The starting design is a 70-residue minibinder that rests its first and third helices against a DUF2312 domain-containing protein from Gammaproteobacteria. None of these binders was made or assayed; every structure and binding effect is a prediction.

Target sequence: MTENERLAERFEELDARISGLEAQLTESTELSIDQTLPEASAIARDLLRAYAEHGGKDMPDTDDLLETQKAFVKGDPSLNAVRDNVRELVYYRNCIDMDRRDALPKAAERMAVRTARHIYLYLRTRAAQEGRLD

Starting design: MTHEEPFQANQRIFEFLKEAEIPVDEDLEDEIYEMFRELLPEASEEELEDEAFFAYHSYAFYVKQEALEQ

Computed backbone of the complex, before any changes:
């Protein structure tokens, strides 16, 4: 299996995880940010790592989304769109950690999942344009 | 595939809002809704409302973050 086939397979796995969250949101109107944000953040982290490592970047050994994002954008300002999406997820986490849930938008549980979906779509489109998926 | 057309519309609208420095006010979500309606003429009302909701809150967050980082 080539490196490009490995990235494509990884994107398919991450797409499936996002779809799982989306399906849960469709089937239940009672999911909370506490249930969606951890998985959405993990998906975002894994997306950034997969894309960066395939591109040859040395990524730190961390499971933290913010630290992953800092390494991800280092030396490549063209990734600013992803930066905004990741900042949004980190902001939601900070609101919860600081007991400032009043600062979350309405339907933050849905916002988190949609944000992860957008990170996926951006990175997959870019990888395809760069010839990295075949 | 079902996600790509709404995603592309979102990116166009978001870049427009950022470049034009559109202020966040009580009418903005409805204005964003109409922008999505133009770009996604076959989307249902519910789909357009969902897209406008997401784009509005993401943009409001962006504006807030830019103000704080100045």
């Amino acid at each position: 299996m080539t490196e490009n086939e490995r990235l494509a397979e990884r994107f398919e796995e991450l797409d499936a995880r996002i779809s799982g969250l989306e399906a849960q949101l469709t089937e239940s109107t009672e999911l909370s940010i506490d249930q969606t944000l951890p998985e959405a953040s993990a998906i975002a982290r894994d997306l950034l790592r997969a894309y960066a490592e395939h591109g040859g970047k040395d990524m730190p050994d961390t499971d933290d989304l913010l630290e992953t994002q800092k390494a991800f954008v280092k030396g490549d300002p063209s990734l600013n769109a992803v930066r905004d999406n990741v900042r949004e997820l980190v902001y939601y986490r900070n609101c919860i950690d600081m007991d400032r849930r009043d600062a979350l938008p309405k339907a933050a549980e849905r916002m988190a999942v949609r944000t992860a979906r957008h990170i996926y779509l951006y990175l997959r489109t870019r990888a395809a344009q760069e010839g990295r998926l075949d | 595939m079902t996600h790509e057309e709404p995603f592309q519309a979102n990116q166009r609208i978001f870049e427009f809002l950022k470049e034009a420095e559109i202020p966040v006010d009580e009418d903005l979500e409805d204005e964003i809704y109409e922008m999505f309606r133009e770009l996604l003429p076959e989307a249902s009302e519910e789909e357009l409302e969902d897209e406008a909701f997401f784009a509005y809150h993401s943009y409001a967050f962006y504006v807030k973050q830019e103000a704080l980082e100045q």

From the binder's first helix, Phe7 lies against target His118, Leu121 and Tyr122, while Lys18 pairs with target Asp84. The third helix brings Phe53, Phe54, His57 and Phe61 to the surface around target Met111 and Tyr91, and sets acidic side chains opposite target Arg87, Arg110 and Arg114. Each round mutates the incumbent, the best binder so far.

Round 1 makes Phe7→Leu/Lys64→Pro. Phe7 packs against target His118, Leu121 and Tyr122, and Lys64 hydrogen-bonds to target Tyr91. If the incumbent acquires these mutations, which direction would binding move? Steeply downward, the prediction says. No reliable pose emerges. Leucine may cover the patch poorly and proline may disrupt the third helix, but their effects cannot be separated.

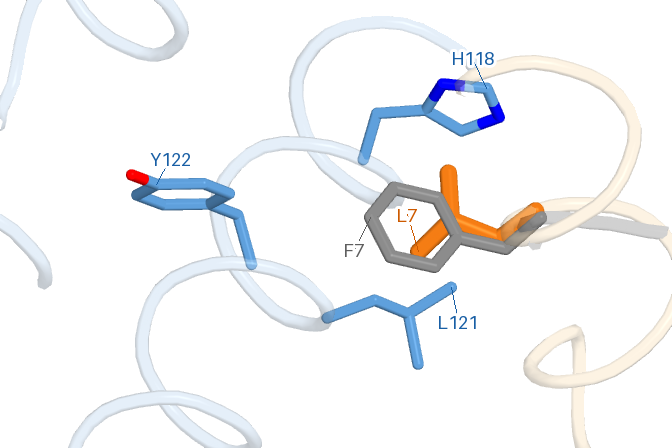
Phe7→Leu overlaid on the earlier pose beside target His118, Leu121 and Tyr122, with the old side chain gray, the new one orange and target residues blue. The close-ups each come from a single predicted structure, whose polar contacts are dashed; the text counts only contacts that most of the models share.

Round 2 makes Ala20→Lys/Glu46→Ala, at positions with no steady hold on the target. Is the binder improved? It appears so: predicted binding is better, and this variant becomes the incumbent. Neither new residue engages the target, so the contacts do not explain the gain.

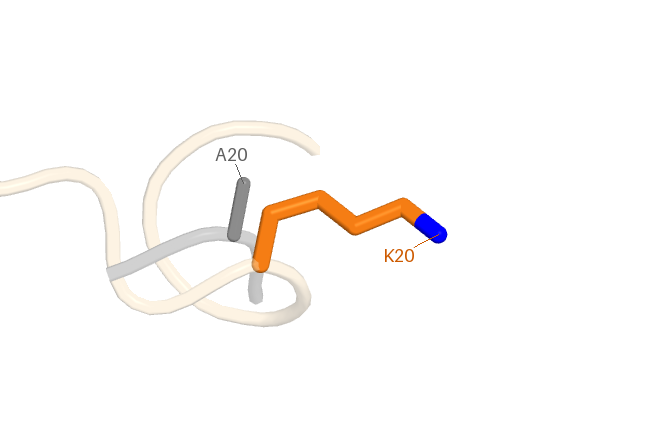
Ala20→Lys, with no target residue near enough to draw.

Round 3 tries Phe7→Gln/Glu51→Asp/Glu69→Ala. Phe7 sits on target His118, Leu121 and Tyr122, while Glu51 and Glu69 form salt bridges with target Arg114 and Arg87, respectively. Does binding survive intact? No, it is predicted to weaken greatly, with no dependable pose. A polar residue on a largely hydrophobic patch, a shortened acid and a deleted charge could each contribute.

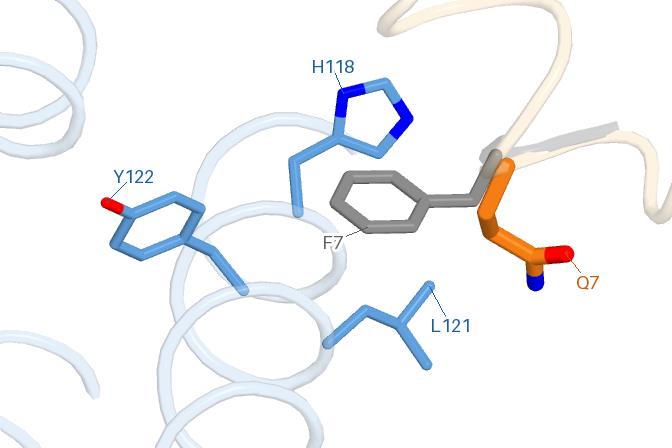
Phe7→Gln overlaid on the earlier pose, near target His118, Leu121 and Tyr122.

Round 4 brings Phe53→Leu/Ser58→Arg. Phe53 rests on target Lys106 and Ala107, and Ser58 hydrogen-bonds to target Glu88. Does the variant retain, exceed or fall short of the incumbent's binding? It falls short in the prediction. Leu53 finds no steady partner, Arg58 only grazes target Asn85, Glu88 and His118, and binder Lys18 loses its salt bridge to target Asp84. Although its charge complements glutamate, arginine may be too long for this spot.

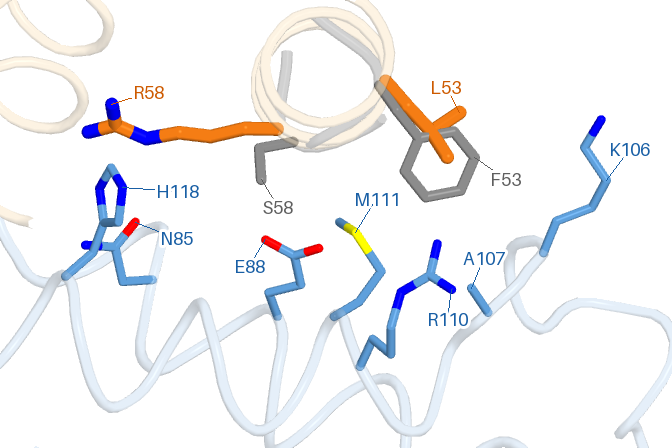
Ser58→Arg and Phe53→Leu among target residues including Glu88, Lys106, Ala107 and His118.

Round 5 pairs Phe7→Leu/Phe53→Tyr, altering the rings that meet target His118, Leu121 and Tyr122, and target Lys106 and Ala107, respectively. Might this variant bind more poorly? Yes, far poorer binding is expected, and no pose is trustworthy. Leu7 has now appeared with different partners in two heavy losses, which casts suspicion on it without isolating it.

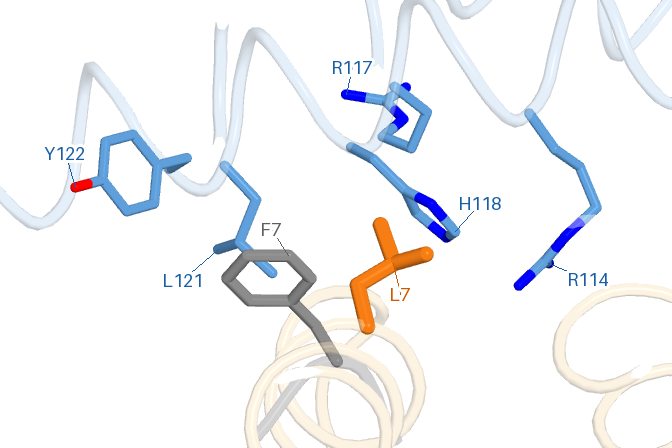
Phe7→Leu with target Arg114, Arg117, His118, Leu121 and Tyr122.

Round 6 makes Ala46→Glu/Ser58→Asp/Lys64→Arg. Ala46 has no steady partner, Ser58 bonds to target Glu88, and Lys64 bonds to target Tyr91. Which way would binding move? Sharply downward, most likely. The model cannot place the binder with confidence. Asp58 would face a like charge in target Glu88, a plausible cause, though the return to Glu46 also undoes part of round 2.

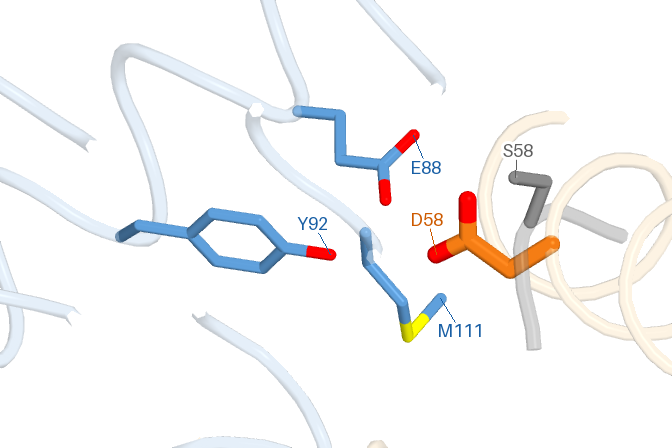
Ser58→Asp near target Glu88, Tyr92 and Met111.

Round 7 tests Glu51→Trp/Phe54→Gln/Phe61→Lys. Glu51 pairs with target Arg114; Phe54 lies on target Arg110, Met111 and Arg114; Phe61 lies on target Arg87, Glu88 and Tyr91. Is this an improvement? It appears not; predicted binding is much worse, with no credible pose. The rings probably shield methionine, tyrosine and the carbon stems of charged side chains, a job polar replacements do badly.

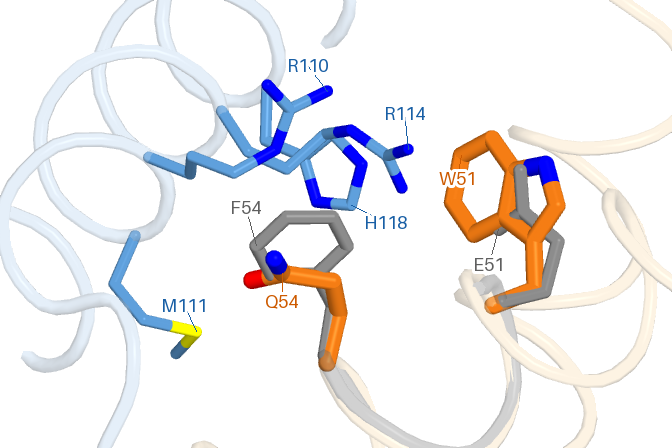
Phe54→Gln and Glu51→Trp overlaid on the earlier pose, by target Arg110, Met111, Arg114 and His118.

Round 8 makes Ser58→Tyr/Glu69→Gln, where serine bonds to target Glu88 and glutamate pairs with target Arg87. Does binding come through intact? No, the prediction is far weaker. Tyr58 leans on target Glu88 without the hydrogen bond, and Gln69 merely brushes target Arg87. Added bulk seemingly cannot make up for the lost polar pairings.

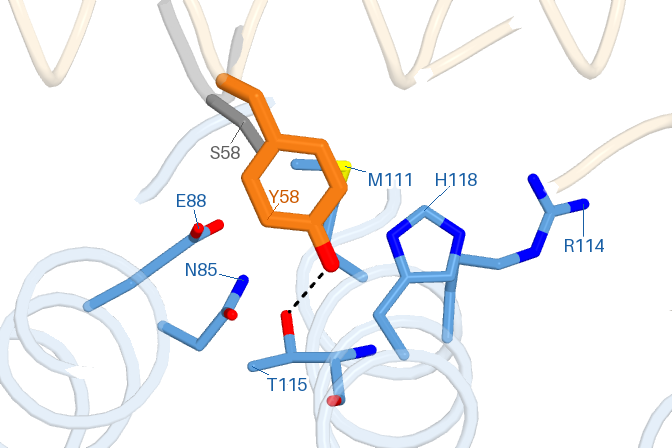
Ser58→Tyr amid target Asn85, Glu88, Met111, Arg114 and His118.

Round 9 combines Phe7→Ala/Phe61→Tyr/Lys64→Arg. Phe7 covers target His118, Leu121 and Tyr122, Phe61 covers target Arg87, Glu88 and Tyr91, and Lys64 bonds to that tyrosine. Does the variant match, exceed or fall short of the incumbent? Its computed binding falls far short. Ala7 loses target His118, Tyr61 loses target Arg87, and Arg64 switches to the backbone of target Ala103. Binder Gln8, Gln11 and Phe14 gain contacts while His3 leaves target Arg117, suggesting that the binder shifts into a poorer fit.

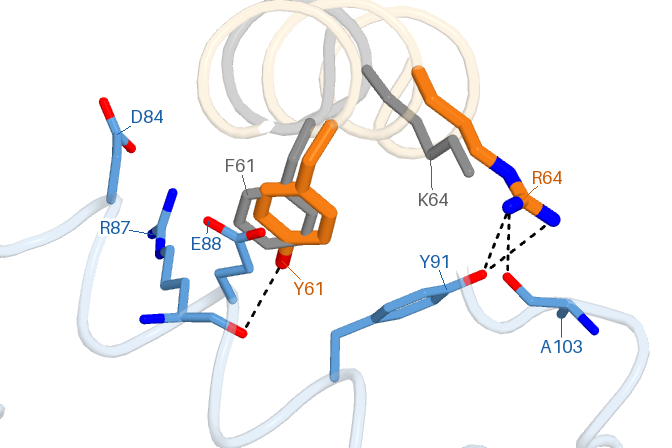
Phe61→Tyr and Lys64→Arg with target Asp84, Arg87, Glu88, Tyr91 and Ala103.

Round 10 makes Phe54→Leu/Phe61→Asp. The first ring rests on target Arg110, Met111 and Arg114, the second on target Arg87, Glu88 and Tyr91. Should poorer binding be expected? Yes, much poorer, and no convincing pose is found. Leucine offers less flat surface, and aspartate would bring negative charge near target Glu88; either could be responsible.

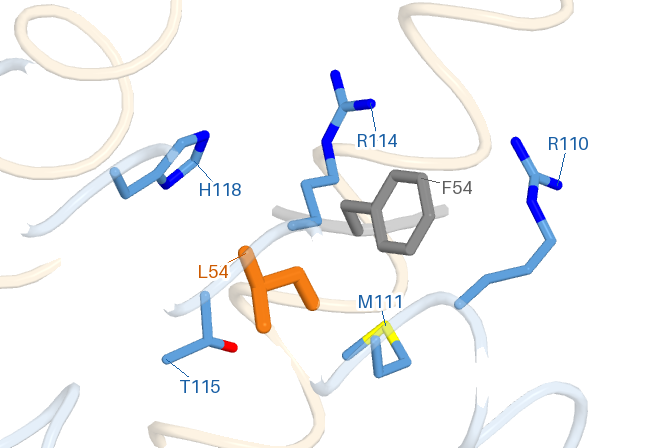
Phe54→Leu beside target Arg110, Met111, Arg114, Thr115 and His118.

Round 11 tries Phe7→Val/Phe61→Asn, replacing the ring on target His118, Leu121 and Tyr122 and the ring on target Arg87, Glu88 and Tyr91. Where would binding go? Far downward, according to the model. Val7 no longer reaches target His118. Asn61 keeps target Tyr91 and hydrogen-bonds to Tyr92 but gives up Arg87 and Glu88. New contacts elsewhere, including a salt bridge from binder Glu66 to target Arg87, apparently cannot replace broad aromatic packing.

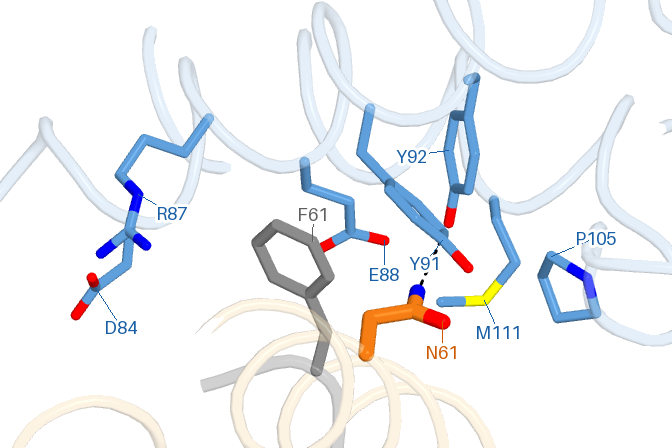
Phe61→Asn near target Arg87, Glu88, Tyr91 and Tyr92.

Round 12 makes Phe14→Met/His57→Asn. Phe14 has no steady target contact, and His57 touches target Met111. Is the binder improved? It appears so, and with better predicted binding the variant takes over as incumbent. Met14 stays out of steady contact, while Asn57 meets target Pro105 as well as Met111. The smaller side chain may fit this loop more closely, though Met14 could help indirectly.

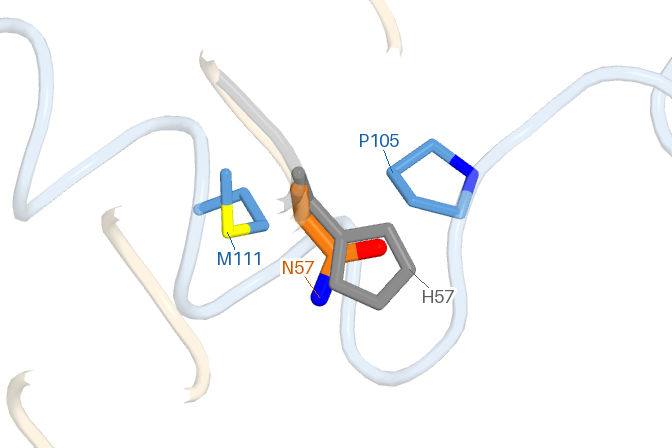
His57→Asn next to target Pro105 and Met111.

Round 13 brings Glu45→Asp/Glu51→Ala. Glu45 has no regular partner, whereas Glu51 pairs with target Arg114. Does binding survive intact? No, it is predicted to weaken. Neither replacement holds the target. Binder Phe54 slides from target Arg110 toward Thr115 and His118, Asn57 leaves target Pro105, and Ser58 loses its bond to target Glu88. Removing the acid may unsettle its neighbors.

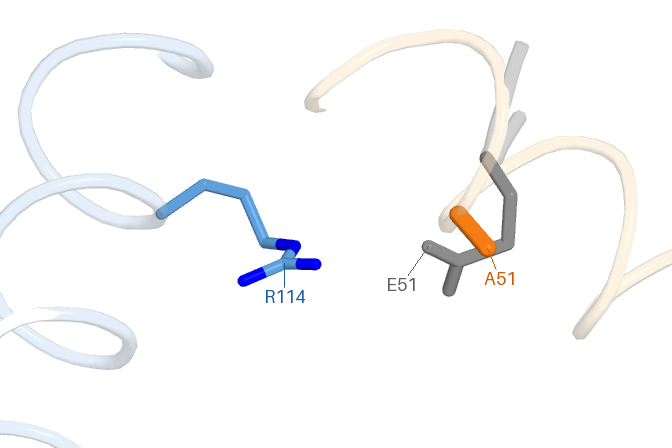
Glu51→Ala opposite target Arg114.

Round 14 makes Gln8→Val/Asp50→Arg. Gln8 lacks a steady contact, and Asp50 forms salt bridges with target Arg110 and Arg114. Does the variant retain, exceed or fall short of the incumbent's binding? It is predicted to fall far short, leaving no reliable pose. The likeliest reason is repulsion, since an arginine now faces the target's arginines.

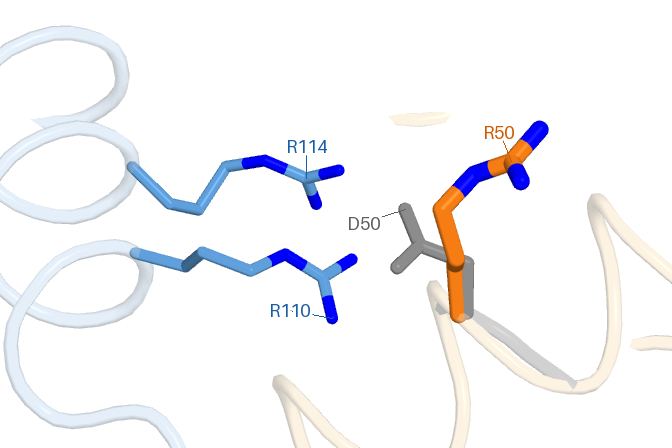
Asp50→Arg overlaid on the earlier pose, facing target Arg110 and Arg114.

Round 15 tests Asn10→Asp/Glu49→Arg/Phe53→Leu. Asn10 touches target His118, Glu49 has no steady partner, and Phe53 rests on target Lys106 and Ala107. Might this variant bind more poorly? No; it is expected to bind better, and becomes the incumbent. Asp10 keeps target His118 and takes over the salt bridge to Arg114 from binder Asp50 and Glu51. Leu53 touches target Lys106, and Arg49 stays unengaged. Binder Asn57 gains a hydrogen bond to the target's Lys106 backbone, and Ser58 gains one to target Arg114. This rearranged network plausibly drives the gain, though no mutation earns sole credit. Leu53's presence here suggests that Arg58 was the larger problem in round 4.

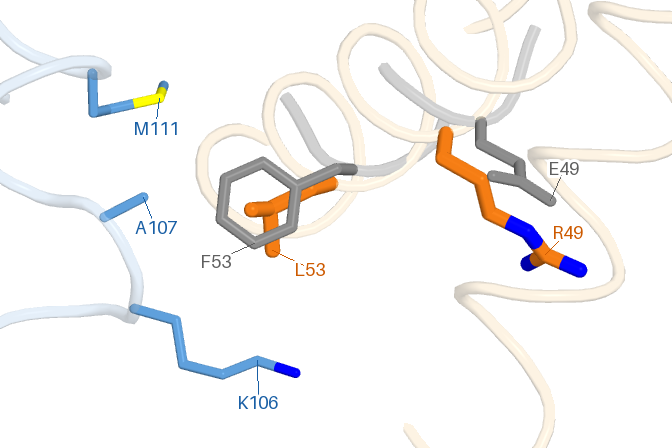
Phe53→Leu and Glu49→Arg with target Lys106, Ala107 and Met111.

Round 16 makes Glu51→Ala/Ser58→Thr. Glu51 now has no steady contact, while Ser58 bonds to target Glu88 and Arg114. In which direction would binding move? Downward, most likely. Ala51 just skims target Arg114, and Thr58 bonds only to Glu88. Binder Asp10 loses its salt bridge, and Phe54 drifts off target Arg110. Threonine's extra methyl may disturb the network, but a similar drift accompanied Ala51 in round 13.

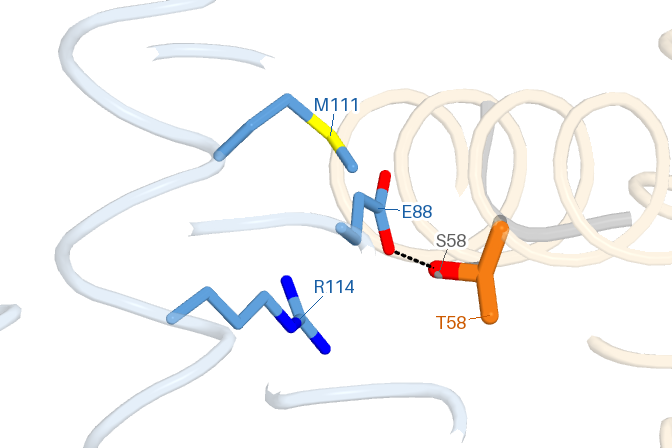
Ser58→Thr beside target Glu88, Met111 and Arg114.

Round 17 tries Pro6→Gly/Ser58→Thr/Glu66→Lys. Of the original residues, only Ser58 holds the target steadily, through target Glu88 and Arg114. Is the binder improved? It appears not; predicted binding worsens greatly. Gly6 and Lys66 make no steady contact, and Thr58 again keeps only Glu88. Target Arg114 passes from binder Asp10 back to Asp50 and Glu51. The repeat points toward threonine, though the contacts do not explain why this loss is larger.

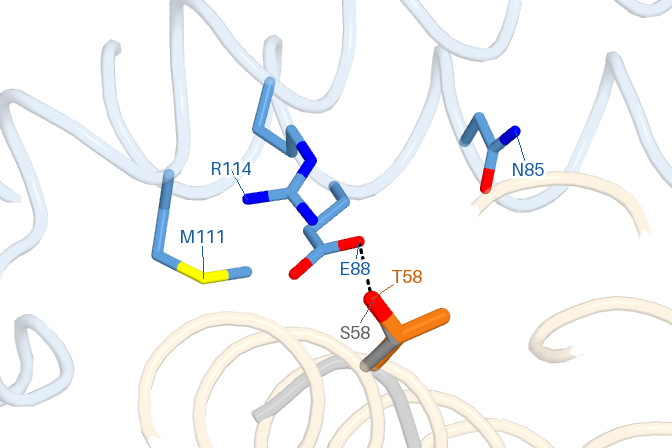
Ser58→Thr near target Asn85, Glu88, Met111 and Arg114.

Round 18 makes His3→Lys/Asn57→His. His3 rests on target Arg117; Asn57 touches target Pro105 and Met111 and bonds to the Lys106 backbone. Does binding survive intact? No, it weakens severely in the prediction. Lys3 pairs with target Glu22 but sits against the like-charged Arg117. His57 keeps the packing without the backbone bond, and binder Ser58 lets go of target Arg114 as Glu51 regains it. Repulsion and lost hydrogen bonds probably outweigh the added salt bridges.

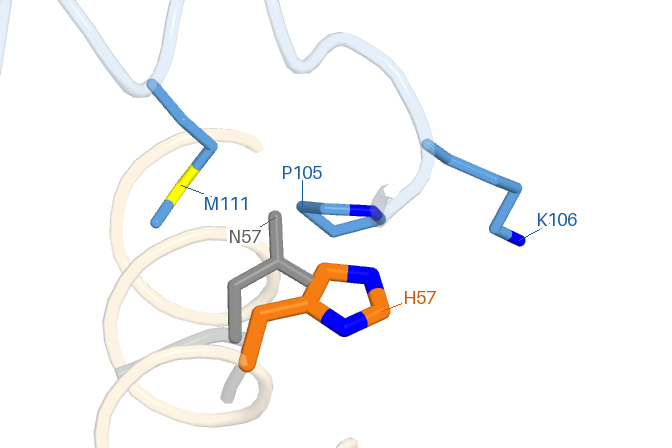
Asn57→His with target Pro105, Lys106 and Met111.

The best design overall is the round 15 variant, carrying Asn10→Asp/Phe14→Met/Ala20→Lys/Glu46→Ala/Glu49→Arg/Phe53→Leu/His57→Asn. It is predicted to bind far better than the start, through a confidently modelled interface.

Final design: MTHEEPFQADQRIMEFLKEKEIPVDEDLEDEIYEMFRELLPEASEAELRDEALFAYNSYAFYVKQEALEQ

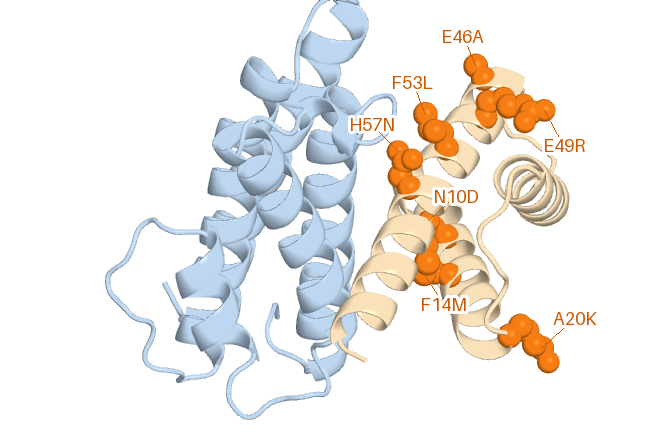
The whole final complex, with the target pale blue, the binder pale orange and side chains that differ from the start as orange spheres.

The predictions favor phenylalanine at binder position 7, over target His118, Leu121 and Tyr122; at 54, over target Arg110, Met111 and Arg114; and at 61, over target Arg87, Glu88 and Tyr91. Every variant replacing one of these rings fares far worse, although always alongside other mutations. Position 53 is more forgiving and can take leucine.

Between the rings, the predictions favor small polar side chains: serine at 58 to link target Glu88 and Arg114, and asparagine at 57 to reach the Lys106 backbone. Around them, charges should complement the target, with binder Asp10, Asp50 and Glu69 facing target Arg114, Arg110 and Arg87, respectively, and binder Lys18 facing target Asp84. Glu51 also seems worth keeping, even without a steady contact. The changes to avoid, by these predictions, are shrinking the three key rings or making them polar, adding bulk, branching or charge at 58, and placing positive charge against the target's arginines at 3 or 50.